# Nanobody design against a Magnetospirillum methyltransferase type 11 domain-containing protein

Target sequence: MKLNLGCGRDRRPGYVNVDKYATFAPDRVVDLEAPPWPFPDGAVDEIVLHHVLEHLGQSTEVFLAIIRELYRVLKPGGVAEITVPHPRSDLFLGDPTHVRAITPAMFQLMSRKNCAEFERAGTPHSQLATVLEVDFEVTQVRNRLAPAWAQRAERERWTQAQVREAADTYNNVIEEIFITLRKVA

Starting nanobody, numbered sequentially rather than by an antibody scheme: QVQLQESGGGLVQAGDSLRLSCAASGRISGNYVIGWFRQAPGKEREFVAGILLIFELRHYADFVKGRFTISRDNVKNTVYLQMNSLKPEDTAVYYCAANNLGLINYNDEEYYYWGQGTQVTVSS

The predicted pose of the binder on its target:
Amino acid sequence: MKLNLGCGRDRRPGYVNVDKYATFAPDRVVDLEAPPWPFPDGAVDEIVLHHVLEHLGQSTEVFLAIIRELYRVLKPGGVAEITVPHPRSDLFLGDPTHVRAITPAMFQLMSRKNCAEFERAGTPHSQLATVLEVDFEVTQVRNRLAPAWAQRAERERWTQAQVREAADTYNNVIEEIFITLRKVA
Amino acid sequence: QVQLQESGGGLVQAGDSLRLSCAASGRISGNYVIGWFRQAPGKEREFVAGILLIFELRHYADFVKGRFTISRDNVKNTVYLQMNSLKPEDTAVYYCAANNLGLINYNDEEYYYWGQGTQVTVSS
């Protein structure tokens, strides 16, 4: 089973299209902030969260409940494909319904391997894999530049180092982040 | 612009230790990964160890786990690779590299900044 969570008008063939609002005519009407989700444990091969996760879990308790549900419904080896606006983009900052900045690094705290390394090294970080009883691995991170910056980089024949320096220095250079999150076990 | 400079390479005997240093200049944020790669003559460049700065999260290639330790000096922009129990097979040019993706990637194509390399030679 494949889920397209928070589908809005972006219906995906071969997916169960899920949204909170019946007006989008989803395959299932579900409030993702009201667990448990109406899906069996380990039933899902793939979850798509395209511009959804930044709208969820203004409170930590709700956000962490959503993470537990993502883990619960995924099969071992199942993946979540997450797309979010970059936290320093006007695409994120300009929408009052964006309640949480999402970064790739936060998911590193949800890996049992990484939490074991934190314990071994004695580093004082939130061990969310232990607290939530989850085990995720970030397997890929990609960024998309804002079109104007992508065009400038191409026109001026920027190296990757120059592109990354601009992204580190200025707001509005990276527009979107793509994160692939895999359930380990 | 981030610039990386390796130091600490040299000629040693099997069983010896060496510490490599990677000095970074320029703007480095917590989302950076600093990695060590190595390349022996006629071989492809391979991942050795990496550190994600925000959490000091450390990953090691299977072949060096337990013998090498990556660390960071929080006061300096310097990352170290402590290499113990060196073997002739560890002979290579060691490179420091960086990316800002928040992911310790084992693929060298995902690193944007590279040092010039430092030679490590381990004689039997």

All structures and effects described here come from computational prediction of the interface, and none has been measured.

## 1. L52F/F55V

The CDR2 pair L52F/F55V is expected to reduce affinity sharply. In the parent sequence, Leu52 only grazes the target's Gln108, whereas Phe55 rests against Ala105, Leu109, Phe118 and His125 and forms a backbone hydrogen bond with the last. The variant cannot be placed reliably on the target. Valine may be too small for this largely nonpolar patch, although the two substitutions are not separated here.

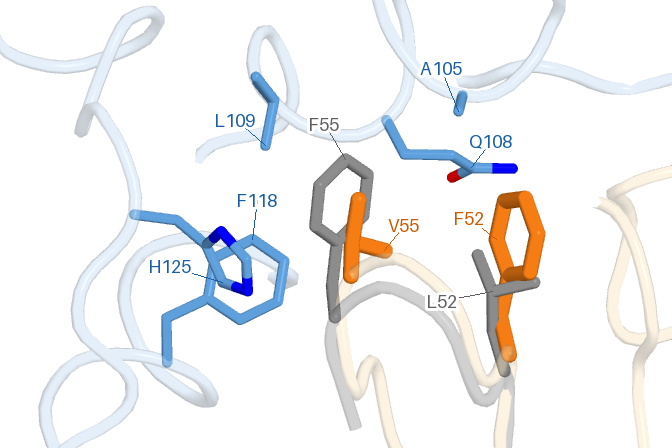
Positions 52 and 55 in L52F/F55V, with old side chains gray, new ones orange, and target residues Ala105, Gln108, Leu109, Phe118 and His125 blue. Each close-up shows one of several predicted models, with close polar atoms joined by dashes; the text goes by what most predictions agree on, which may be fewer bonds.

## 2. F55V/H59F

F55V/H59F is predicted to be severely damaging. Besides losing the ring at position 55, the binder exchanges His59, which hydrogen-bonds to the target's Asn114, for a side chain with no donor or acceptor. No dependable binding mode emerges, and either change could be responsible.

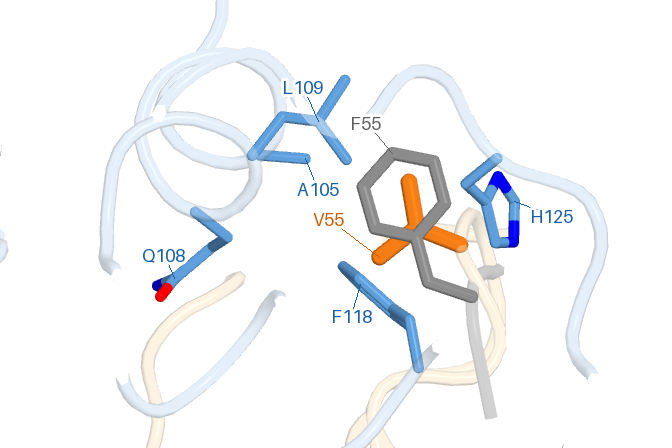
F55V beside target residues Ala105, Leu109, Phe118 and His125.

## 3. F55N

With F55N alone, the modelled interface deteriorates greatly. This single substitution is enough to leave the binder's position uncertain. A small polar amide presumably cannot replace the nonpolar surface that phenylalanine presents to the target's Leu109 and Phe118.

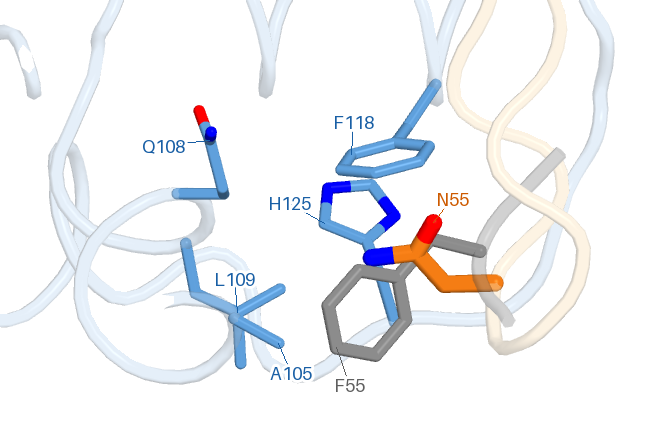
F55N near the target's Ala105, Leu109, Phe118 and His125.

## 4. N100R/L103M

For N100R/L103M in CDR3, the predicted effect is negative. The parent's Asn100 hydrogen-bonds to the target's Asp168, and Leu103 lies against the strand residues Val138, Gln140 and Val141. Arginine could in principle pair with the aspartate, and methionine remains nonpolar, but both are longer and more flexible than the residues they replace. The geometry is too uncertain to show what either does.

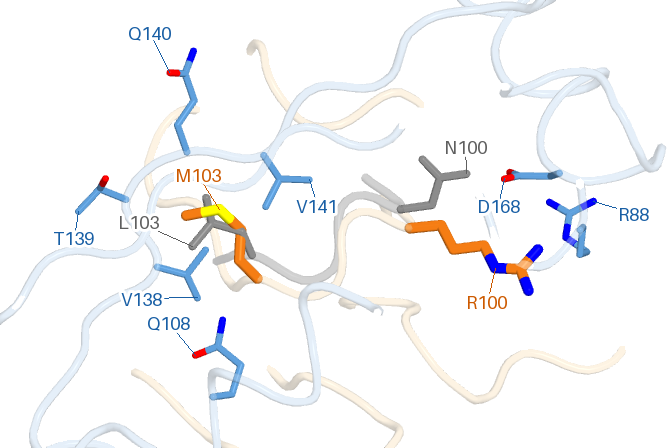
N100R/L103M with target residues Arg88, Asp168 and the stretch from Val138 to Val141.

## 5. Y32Q/H59D

Y32Q/H59D makes the modelled interaction much weaker. Tyr32, in the binder's CDR1, both touches and hydrogen-bonds to the target's Asp168, while His59 bonds to Asn114. Glutamine lacks the broad ring, and aspartate ordinarily cannot donate a hydrogen bond. These are possible causes only, since the variant has no well-defined placement.

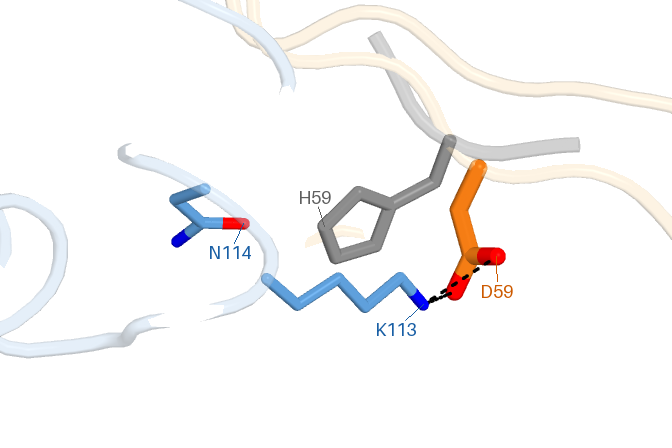
H59D beside the target's Lys113 and Asn114.

## 6. L52S/H59L

The predicted effect of L52S/H59L is strongly negative. Serine shortens a binder side chain that already scarcely reaches the target's Gln108, and leucine cannot hydrogen-bond to Asn114. Again the complex is not modelled reliably. Histidine may matter at position 59, but each of its replacements has come with a second substitution.

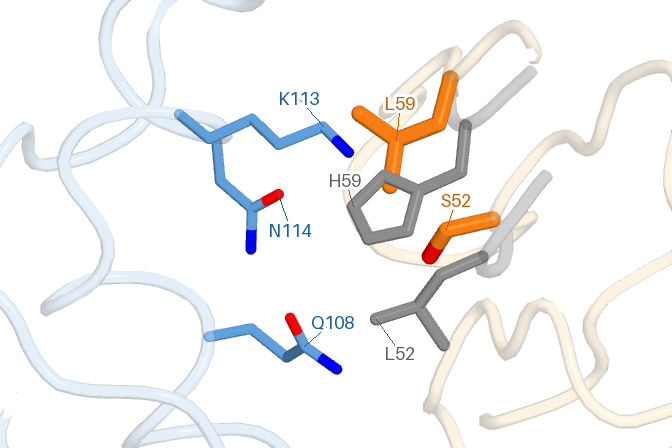
L52S/H59L with Gln108, Lys113 and Asn114 of the target.

## 7. N100Y/L103M

N100Y/L103M is expected to reduce affinity. A bulky ring replaces the compact amide that bonds to the target's Asp168, and methionine again replaces the leucine on the strand, leaving no trustworthy arrangement to inspect. Because trial 4 shares L103M, the loss could stem from methionine, from removing Asn100, or from both.

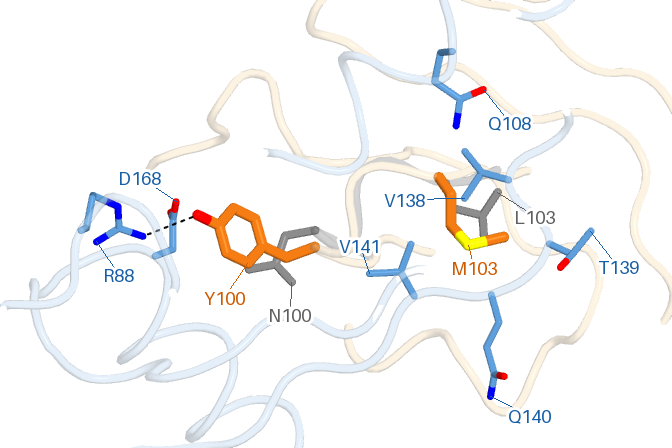
N100Y/L103M near target residues Arg88, Val138, Gln140, Val141 and Asp168.

## 8. R58K/Y112W

R58K/Y112W is predicted to be tolerated, with no clear gain. The binder's position 58 remains peripheral, brushing the target's Glu117. In CDR3, Trp112 keeps the tyrosine's contact with Arg164 but not its hydrogen bond, while neighbouring Tyr113 leaves the target's Ala161 and bonds to Asp168. These changes may offset one another, and the starting design remains the parent sequence.

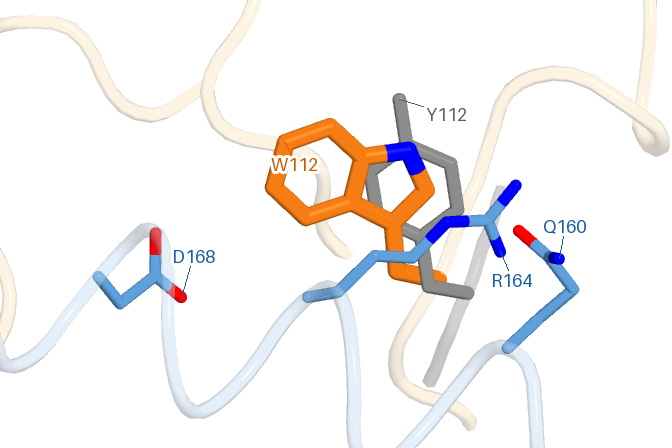
Y112W among the target's Gln160, Arg164 and Asp168.

## 9. L103Y

With L103Y, the modelled interface improves greatly. Tyrosine retains the leucine's contacts with the target's Val138, Gln140 and Val141 and extends them to Thr139. Its broad, flat ring probably covers this strand more completely. The gain comes even though the binder's Leu57 loses contact with Gln108 and Gly102 loses its backbone hydrogen bond to the same residue. L103Y is carried forward.

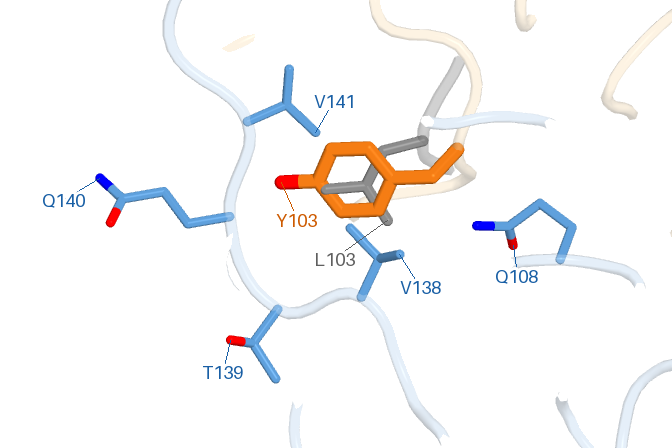
L103Y with Gln108 and the target strand from Val138 to Val141.

## 10. L57N/N100K

L57N/N100K is predicted to be highly damaging. Asn57 stays against the target's Asn114 and Phe118 and bonds to Gln108, but gives up the leucine's contact with Glu117. Nearby, the binder's His59 disengages from Lys113 and Asn114, while Arg58 pairs with Glu117. Lys100 turns the hydrogen bond to Asp168 into a salt bridge, yet brings its positive charge close to the target's Arg88. Repulsion there, or a polar group beside Phe118, may outweigh the new charge pairs.

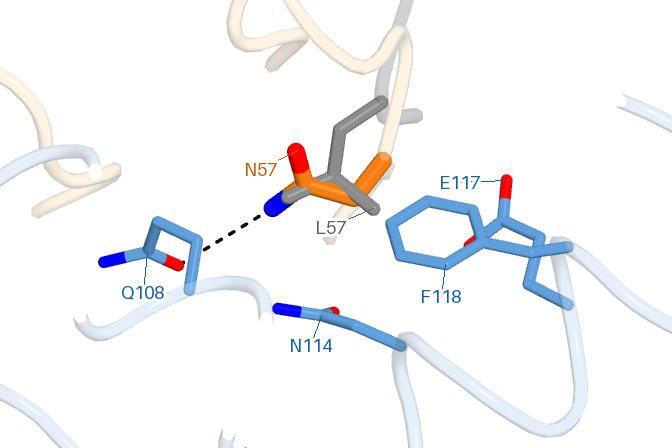
L57N with target residues Gln108, Asn114, Glu117 and Phe118.

## 11. I54L

I54L leaves the modelled interaction essentially unchanged. The binder's Ile54 only skims the target's His125, and leucine adds an equally faint contact with Ala105. Exchanging isomers at the edge of the interface appears to matter little, and the substitution is not retained at this step.

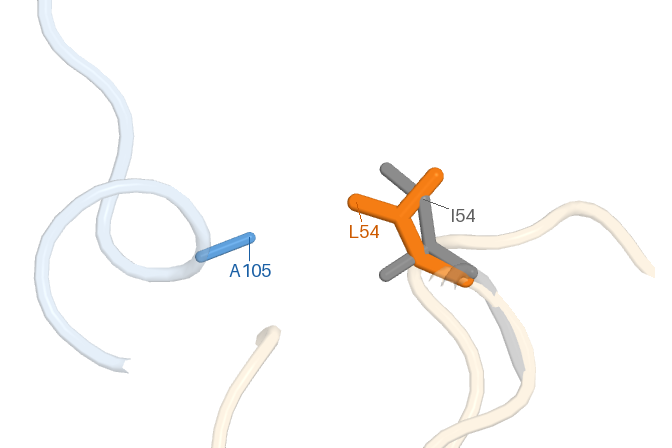
I54L beside the target's Ala105.

## 12. F55I/Y113I

The modelled interaction gets weaker with F55I/Y113I. Ile55 preserves much of the phenylalanine's role, touching the target's Gln108, Leu109, Phe118 and His125 and keeping the backbone hydrogen bond, but no longer reaches Ala105. Ile113 makes no lasting contact, where tyrosine touched Ala161 and bonded to its backbone. The binder's Leu57 also shifts from Glu117 to Gln108, and His59 leaves Lys113. The loss of either ring could explain the decline.

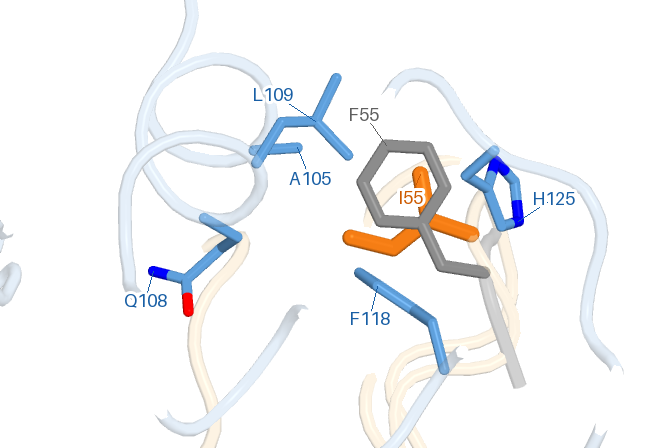
F55I amid target residues Ala105, Gln108, Leu109, Phe118 and His125.

## 13. R58M/Y112Q

R58M/Y112Q is expected to reduce affinity. Met58, like the arginine before it, hardly engages the target. Gln112 still hydrogen-bonds to the target's Arg164 but now leans against Gln160, while the binder's Asn100 comes into contact with Arg164. Taken with trial 8, this suggests that a ring against the arginine matters more than the hydrogen bond, although the lost charge at position 58 could also contribute.

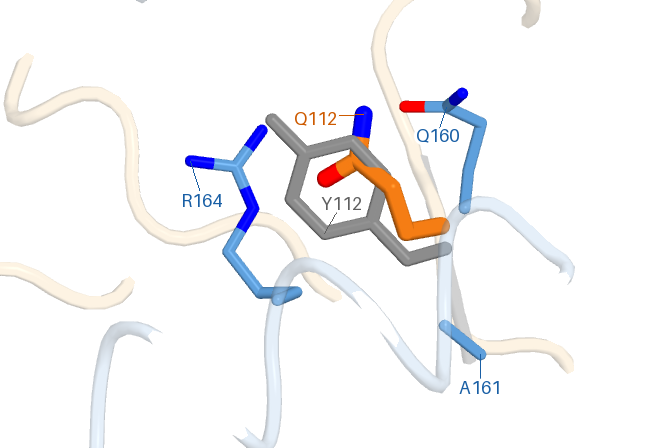
Y112Q with the target's Gln160, Ala161 and Arg164.

## 14. I54L/N99D

I54L/N99D is predicted to be advantageous. Leu54 remains marginal, near the target's Ala105. In CDR3, Asn99 had no persistent contact, whereas the similarly sized Asp99 meets Arg164 and forms a salt bridge. The binder's Tyr112 loses its hydrogen bond to that arginine, but it and Gln1 gain contact with Ala161, and Tyr103 reaches Gln108. Since I54L alone was neutral on the same parent, the new charge pair is the likely source of the gain. Both substitutions enter the parent sequence.

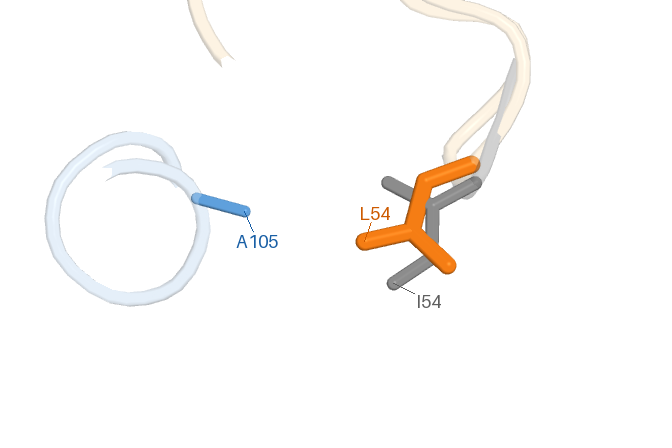
The I54L substitution of this pair, next to target residue Ala105.

## 15. R58H/Y113Q

The predicted effect of R58H/Y113Q is about neutral. His58 engages the target's Glu117 through direct contact and a hydrogen bond, while Gln113 gives up the tyrosine's contact with Arg164 and merely brushes Ala161. Among other shifts, the binder's Ser29 takes over from Tyr32 in bonding to Asp168, and His59 leaves Lys113. Gains and losses seem to balance, and the parent sequence is kept.

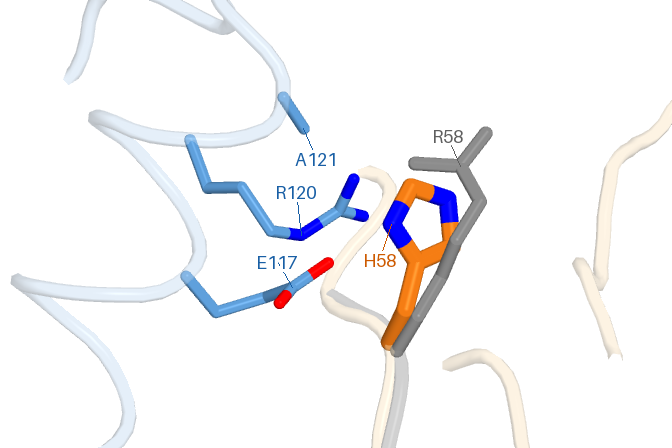
R58H near Glu117, Arg120 and Ala121 of the target.

## 16. G30R/L52F

G30R/L52F is expected to enhance affinity. Position 30 in CDR1 makes no steady contact as either glycine or arginine. Phe52, however, settles against the target's Ala105 and Gln108, where leucine hardly reached Gln108. The ring plausibly extends the surface covered by the binder's Phe55, though an indirect effect of Arg30 cannot be excluded. The result also suggests that F55V was the main liability in trial 1, albeit in a different parent. Both substitutions are carried forward.

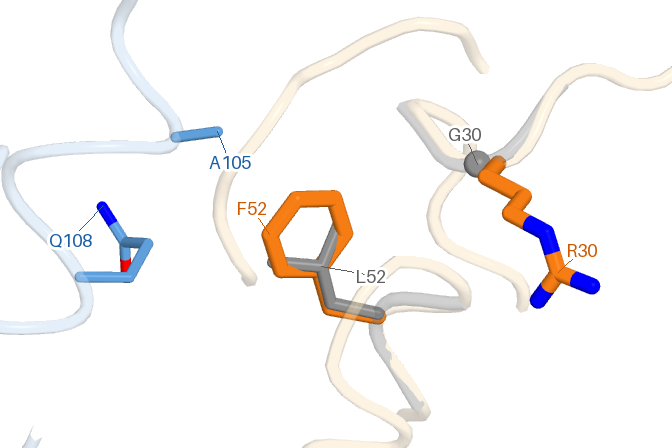
G30R/L52F with target residues Ala105 and Gln108.

## 17. F52I

With F52I, the modelled interface deteriorates. Isoleucine loses the ring's contacts with the target's Ala105 and Gln108. Elsewhere, the binder's Arg58 pairs with Glu117, Tyr103 bonds to the Val141 backbone and Tyr113 touches Ala161, but these do not compensate. This single change supports the inference that position 52 needs the reach of a ring, and Phe52 stays.

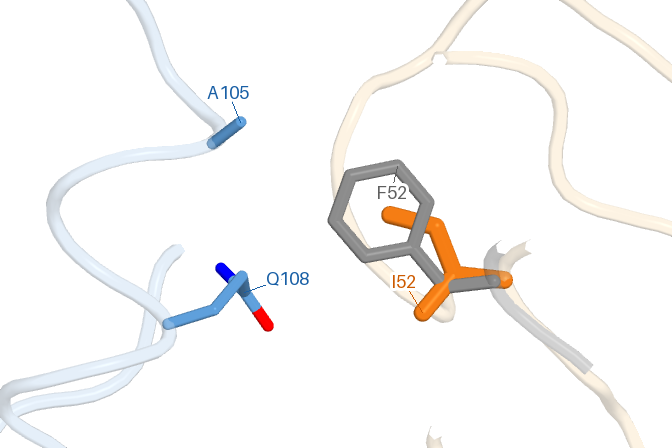
F52I beside the target's Ala105 and Gln108.

## The final design and what the target favors

The best design overall comes from trial 16. It carries G30R/L52F/I54L/N99D/L103Y and is predicted to bind far more strongly than the starting nanobody, with a confidently modelled interface.

Final sequence: QVQLQESGGGLVQAGDSLRLSCAASGRISRNYVIGWFRQAPGKEREFVAGIFLLFELRHYADFVKGRFTISRDNVKNTVYLQMNSLKPEDTAVYYCAADNLGYINYNDEEYYYWGQGTQVTVSS

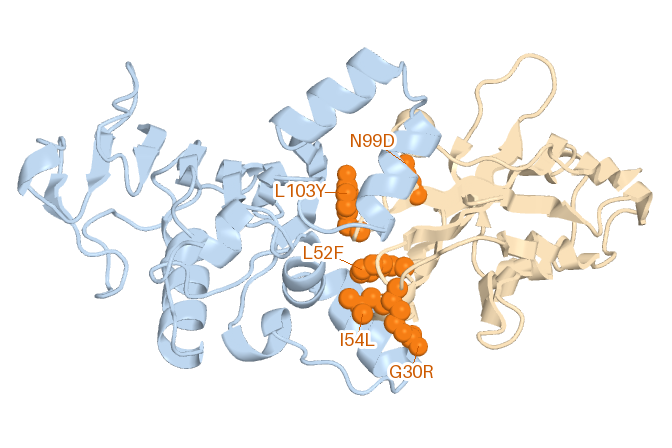
The whole final complex, with the target pale blue, the binder pale orange and side chains that differ from the start shown as orange spheres.

The predictions favor aromatic coverage of two target surfaces. The binder's Phe52 and Phe55 together cover Ala105, Gln108, Leu109, Phe118 and His125, flanked by the nonpolar Leu57 and by His59, which bonds to Asn114. Tyr103 covers the strand from Val138 to Val141 and gives the largest predicted gain.

Around the target's Arg164 and Asp168, the predictions favor an acidic residue at binder position 99 and a ring at 112 for the arginine, with Tyr32 and Asn100 as neutral hydrogen-bond partners for the aspartate. The final model also links the binder's Arg27 to Glu165 and Thr169, Tyr106 to Lys113, and Glu110 to Arg142, although no trial tests these residues. Positions 54 and 58 appear to accept some variation.

The clearest changes to avoid are a small polar residue at 55 and a shorter aliphatic one at 52. Paired substitutions argue more tentatively against valine or isoleucine at 55, a polar residue at 57, removal of His59, and long or positively charged side chains at 100, near the target's Arg88. An added salt bridge does not by itself ensure stronger predicted binding, particularly when existing contacts are lost.